Target, para-aminobenzoate synthase from Cytophagales (possibly a single domain): MLLLLDNFDSFTYNLVDYFGRLGVEVKVVRNDVPLQELQKLPVEAVVLSPGPGAPRGAGSLMEVIFHYHERVPMLGICLGHQALGEFFGAKLEKGLRPMHGKISEIICQADPIFEGLPATMPVVRYHSLVLRHVPESMIPLAHTQEGELMAFRHRELPLYALQFHPEAALTTYGLHMLQNWLRIANFTG

Starting binder, a 122-residue nanobody: QVQLQESGGGLVQAGGSLRLSCAVSGSTFRFNPHDWYRQAPGKQRELVASLYSNGGTYYADSVKGRFTITRDNAKNTVYLQMNSLKPEDTAVYYCHALRRVPSGLGRREDYWGQGTQVTVSS

Structure prediction before any mutation:
Amino acid sequence: MLLLLDNFDSFTYNLVDYFGRLGVEVKVVRNDVPLQELQKLPVEAVVLSPGPGAPRGAGSLMEVIFHYHERVPMLGICLGHQALGEFFGAKLEKGLRPMHGKISEIICQADPIFEGLPATMPVVRYHSLVLRHVPESMIPLAHTQEGELMAFRHRELPLYALQFHPEAALTTYGLHMLQNWLRIANFTG
Amino acid sequence: QVQLQESGGGLVQAGGSLRLSCAVSGSTFRFNPHDWYRQAPGKQRELVASLYSNGGTYYADSVKGRFTITRDNAKNTVYLQMNSLKPEDTAVYYCHALRRVPSGLGRREDYWGQGTQVTVSS
């Protein structure tokens, strides 16, 4: 089962649709569901949705990360990127400017999540906070030209995170990134 | 061949204490997290406690404040200290651990002990 933790995100159905196109059915659970109810589900991977505010105010988000981070593959998107980064010790700080549906070019490192994709690509951003002071356990995967972190993975655990929105139509290669992540997670539907 | 071996179960009166041990053998790989599950007669197996690589712990609400999970890395052994035992703690207790796979492809192997009976009499 692929669990999508919904942080009250306006675009959750775009993620559900994208995974459906990739042949994967997701179980959507909002972040106000107690962890004990999630423990009853046969969870094989977790996606952390975008959402408003900061990670520590997003219901069970940090508790879900704590429970699953050593158990299953995880993908954090926007708020989920920030939550995973903070969990591992990065600092969540104001970015250079607020981004409200703006397109940025990102410069990508070689990694399986970008397999078959160009080294630079356009992404849609909806955030005012970014991660800084990245600890050694996090491997940066993409940045803006100004150096703001846009993707990382964990050095040892199968945890990936994207600060941008792969589910947005103008994130041209977003569906391909999700396909690559499903392959990394050994989750073929 | 990785093996998890539980010990320390038995019969104890209500209010008493037991310490369960789970020895891991047959591998040099680290196992994270380590869990204790229990299964009472006629019930589904439930997660009781977890210990993560960062030292973080989880406890089910029914055992918080009474149970403590710890690890001795030198002995490659995980413990469950069970205090203030109640008849409803009667169950078979299972040690469980996840192995990190060197390939890093999201694959995790889970290992279970055989279980040890804990019986709490009133």

Numbering is sequential along each chain, not by an antibody scheme. The starting site comprises target loop residues E70 and R71 and helical residues Q39, F66, H67 and H69, met by all three of the binder's complementarity-determining regions (CDRs). All structures and binding outcomes here are computational predictions, not experimental measurements. Each trial mutates the incumbent, the best binder so far, and is compared with it.

## Trial 1: Y52F+Y58I

Y52F+Y58I, both in CDR2, is strongly disfavored by the calculation, and no reliable complex emerges. Binder Y52 lies against target F66, H67, H69 and E70 and hydrogen-bonds to R71 and the H67 backbone; binder Y58 bonds to target Q39. Both mutations remove a hydroxyl, a plausible cost that cannot be divided between them.

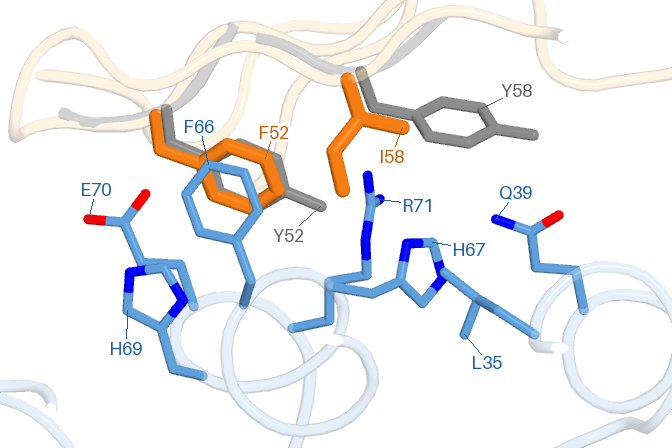
Y52F+Y58I near target Q39, F66, H67 and R71, with old side chains gray, new ones orange and target residues blue. Here and below, any dashes link polar atoms that lie close in one sampled model; the text goes by what most predictions agree on, which may be fewer bonds.

## Trial 2: L98P+R108L

With L98P+R108L in CDR3, predicted binding is far weaker. The pose becomes uncertain, whereas the incumbent rests L98 on target R71 and bonds R108 to the target E70 backbone. Proline may distort the loop, and leucine's side chain cannot donate a hydrogen bond; either could be responsible.

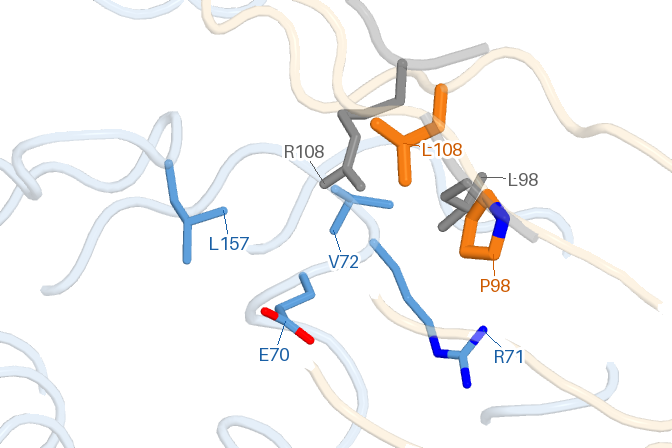
L98P+R108L laid onto the incumbent's pose, near target E70, R71, V72 and L157.

## Trial 3: P33G+G56Q

P33G+G56Q is far inferior by the score and cannot be placed with confidence. In CDR1, P33 covers target E70 and R71, while G56 in CDR2 only grazes target F66. Glycine may loosen the first contact, or glutamine may crowd the second.

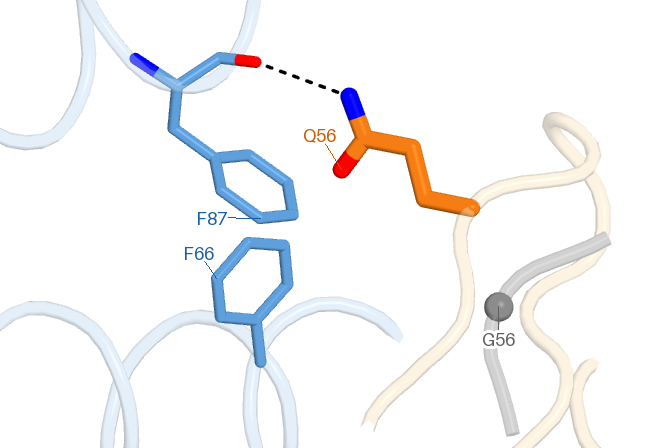
G56Q near target F66 and F87.

## Trial 4: S53H

S53H in CDR2 is expected to hurt. Serine hydrogen-bonds to target E70 through both backbone and side chain, but histidine keeps only the backbone bond. A small hydroxyl apparently suits this glutamate better than a bulky ring.

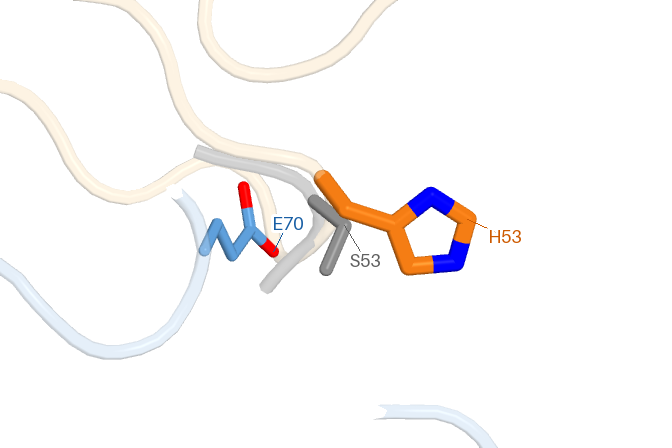
S53H beside target E70.

## Trial 5: R100F

R100F in CDR3 is favored by the calculation and becomes the incumbent. Arginine merely brushes target E70, E156 and L157, whereas phenylalanine settles against E70, R71, V72, L157 and P158. Its ring probably buries nonpolar surface that suits a charged group poorly. Binder R108 also gains a hydrogen bond to the target R71 backbone.

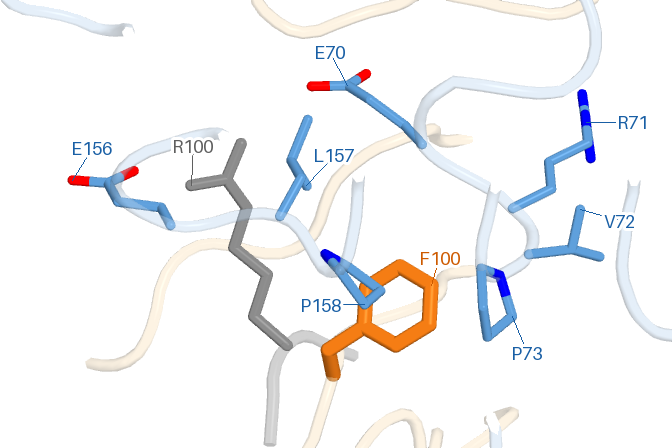
R100F among target E70, R71, V72, L157 and P158.

## Trial 6: L98F

L98F leaves predicted binding much weaker. Leucine's contact with target R71 gives way to an unresolved pose. Although a nearby CDR3 position accepts phenylalanine, the space here may be too tight for its rigid ring.

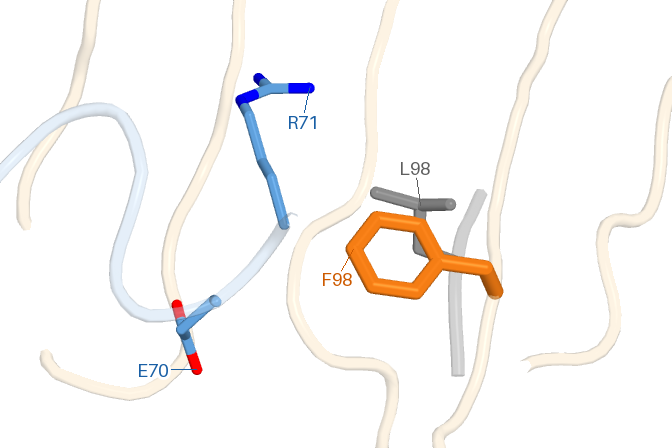
L98F beside target E70 and R71.

## Trial 7: P33V+L105R

P33V+L105R is superior by the score, and both mutations are carried forward. Valine preserves proline's contacts with target E70 and R71, and neighboring binder N32 gains a hydrogen bond to E70. In CDR3, position 105 trades nonpolar contact with target I184 for a hydrogen bond to Y160, despite approaching the like-charged R153. Neither mutation can take the credit alone.

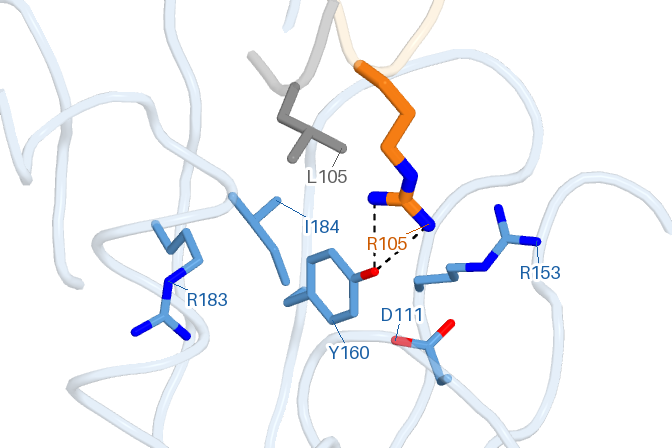
L105R near target R153, Y160 and I184.

## Trial 8: S103P

S103P in CDR3 is essentially neutral by the score and is not kept. Serine has no persistent target contact here, and proline only skims target E156, so little is exchanged.

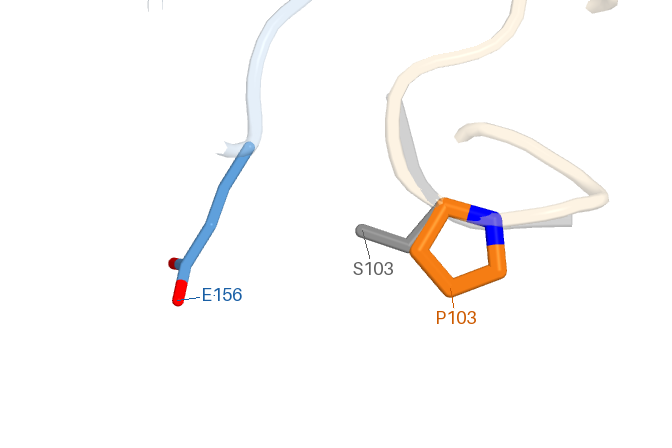
S103P near target E156.

## Trial 9: V33P+G56E

V33P+G56E is disfavored by the calculation. The restored proline still meets target E70 and R71, and glutamate now leans on target F66, but binder N32 loses its contact and hydrogen bond with E70. This mirrors trial 7 and suggests that valine helps position N32, although placing a charge against F66 could also be costly.

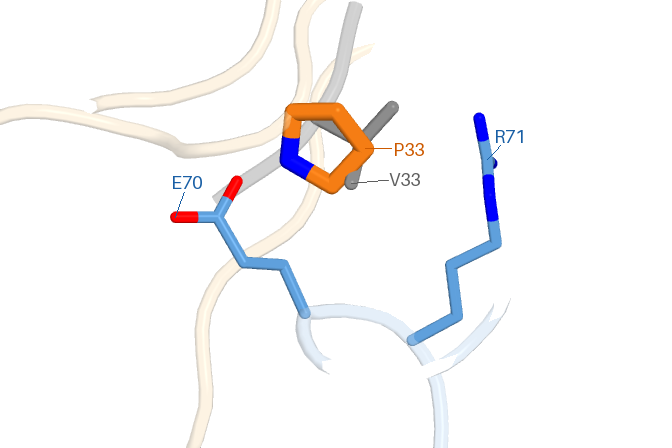
V33P beside target E70 and R71.

## Trial 10: R107E

R107E in CDR3 leaves predicted binding about the same, and the incumbent stands. Both side chains make only glancing contact with target N186, so charge seems unimportant here. A new backbone hydrogen bond between binder R105 and target N186 brings no evident benefit.

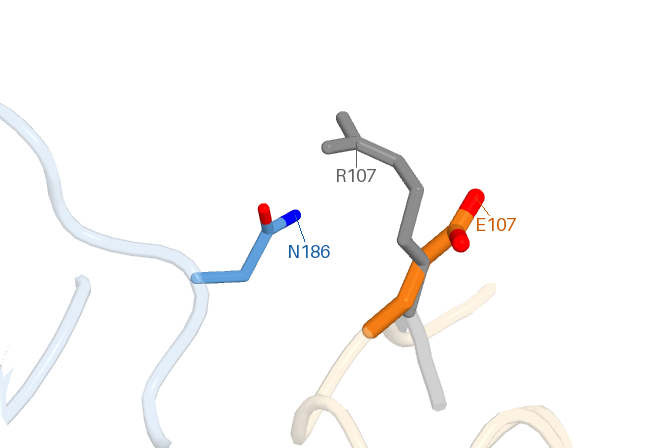
R107E near target N186.

## Trial 11: S50E

S50E in CDR2 is expected to hurt greatly. Serine hydrogen-bonds to target R71, while the glutamate variant has no dependable pose. An acid might seem a natural partner for arginine, but binder D35 already forms a salt bridge with it, and a longer, second acid may crowd the site or repel D35.

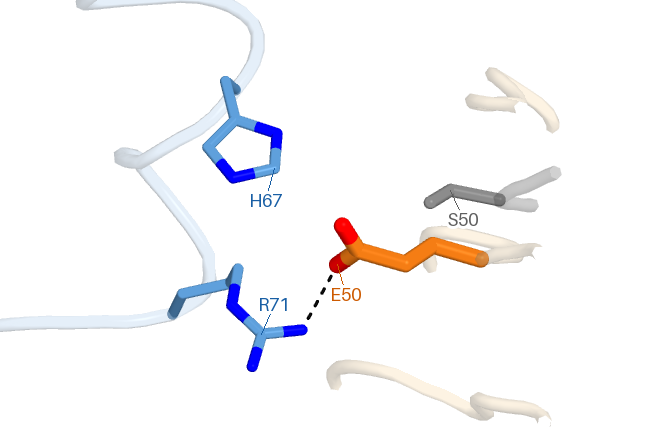
S50E near target H67 and R71.

## Trial 12: P102R

With P102R in CDR3, predicted binding is stronger, giving a new incumbent. Neither residue holds a steady target contact, so the effect appears indirect. Binder S103 gains a hydrogen bond to target E156, binder G106 bonds backbone to backbone with target I184, and binder R107 comes to rest on target N186. Removing proline's constraint may let the loop fit the surface more closely.

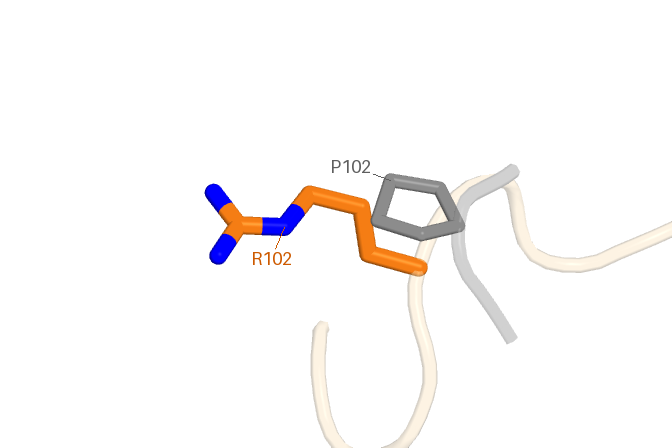
P102R, with no target residue close enough to be drawn.

## Trial 13: Y52R+F100S

Y52R+F100S is heavily disfavored by the calculation, which yields no trustworthy complex. The mutations remove both aromatic rings that contact target E70 and R71. Serine is probably too small to cover target V72, L157 and P158, and arginine may repel R71, but their effects are not separated.

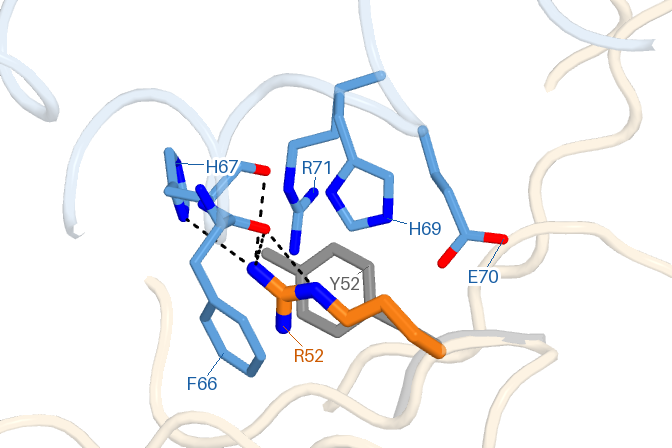
Y52R near target F66, H67, H69, E70 and R71.

## Trial 14: D35Y

D35Y in CDR1 is far inferior by the score, and its placement is uncertain. Aspartate forms a salt bridge with target R71 that neutral, bulky tyrosine cannot reproduce, which points to a need for a compact countercharge.

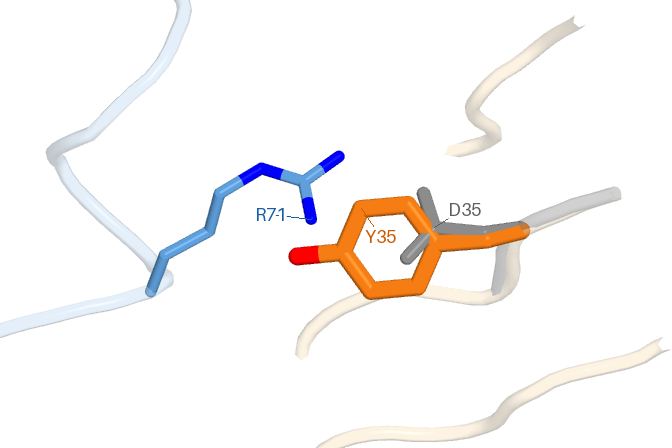
D35Y laid onto the incumbent's pose, beside target R71.

## Trial 15: D35Y+L98H

D35Y+L98H also gives far weaker predicted binding, although this time a pose is defined, for reasons the contacts do not reveal. Both new rings touch target R71, histidine bonds to the target E70 backbone, and binder S103 lies against target E156. However, the salt bridge is gone, binder N32 leaves E70, and binder V33 leaves R71. The added contacts apparently cannot repay these losses.

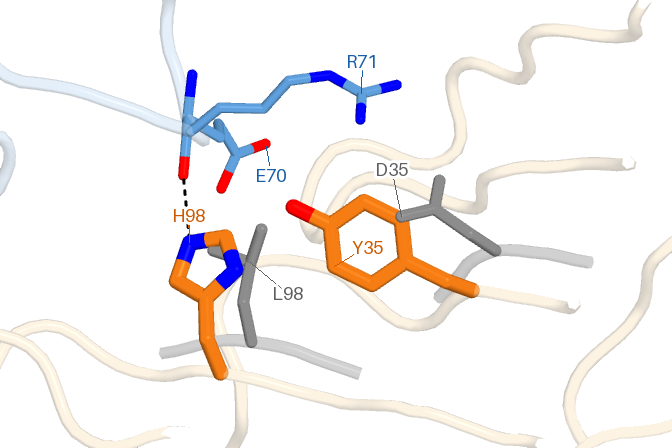
D35Y+L98H beside target E70 and R71.

## Trial 16: R107L

R107L makes no appreciable difference to the score and is not adopted. Leucine rests on target N186 just as arginine does, supporting the inference from trial 10 that this position tolerates varied chemistry.

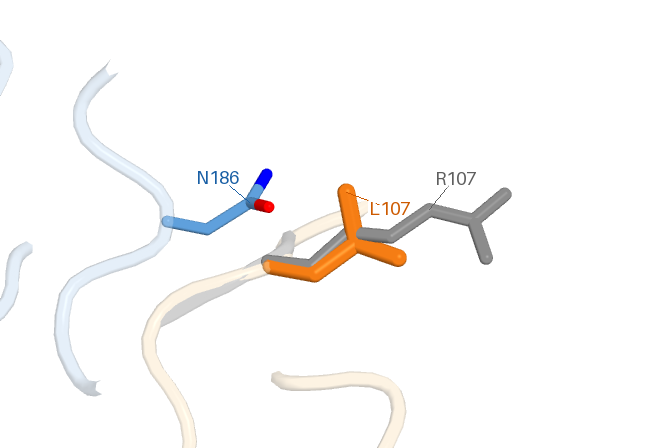
R107L near target N186.

## The resulting design

The best design is that of trial 12, carrying P33V+R100F+P102R+L105R. It is far superior to the start by the score, and its interface is predicted with confidence.

Final binder: QVQLQESGGGLVQAGGSLRLSCAVSGSTFRFNVHDWYRQAPGKQRELVASLYSNGGTYYADSVKGRFTITRDNAKNTVYLQMNSLKPEDTAVYYCHALRFVRSGRGRREDYWGQGTQVTVSS

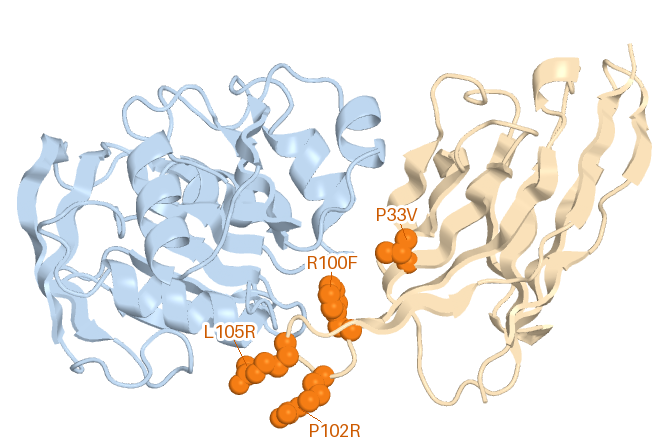
The whole final complex, with the target pale blue, the binder pale orange and side chains that differ from the start as orange spheres.

The predictions favor a binder that surrounds target E70 and R71. For R71, they favor aspartate at binder position 35, a small hydroxyl at 50 and leucine at 98; for E70, serine at 53 and a hydrogen bond from N32, with valine beside it at 33. Phenylalanine at 100 covers the nonpolar patch of target V72, L157 and P158. Binder Y52 spans target F66 to R71, Y58 bonds to target Q39, and R108 bonds to the R71 backbone, although these three are tested only in paired mutations.

Further along CDR3, the calculation prefers arginine to proline at 102, apparently for the loop's fit. In the final model, binder S103 and G104 bond to target E156, G106 bonds to I184, and R105 lies against P112 and I184. Position 107 tolerates basic, acidic or nonpolar side chains. The mutations to avoid, by these predictions, are those that enlarge the close partners of target E70 and R71, sacrifice the salt bridge, or strip away the aromatic rings and hydroxyls around them.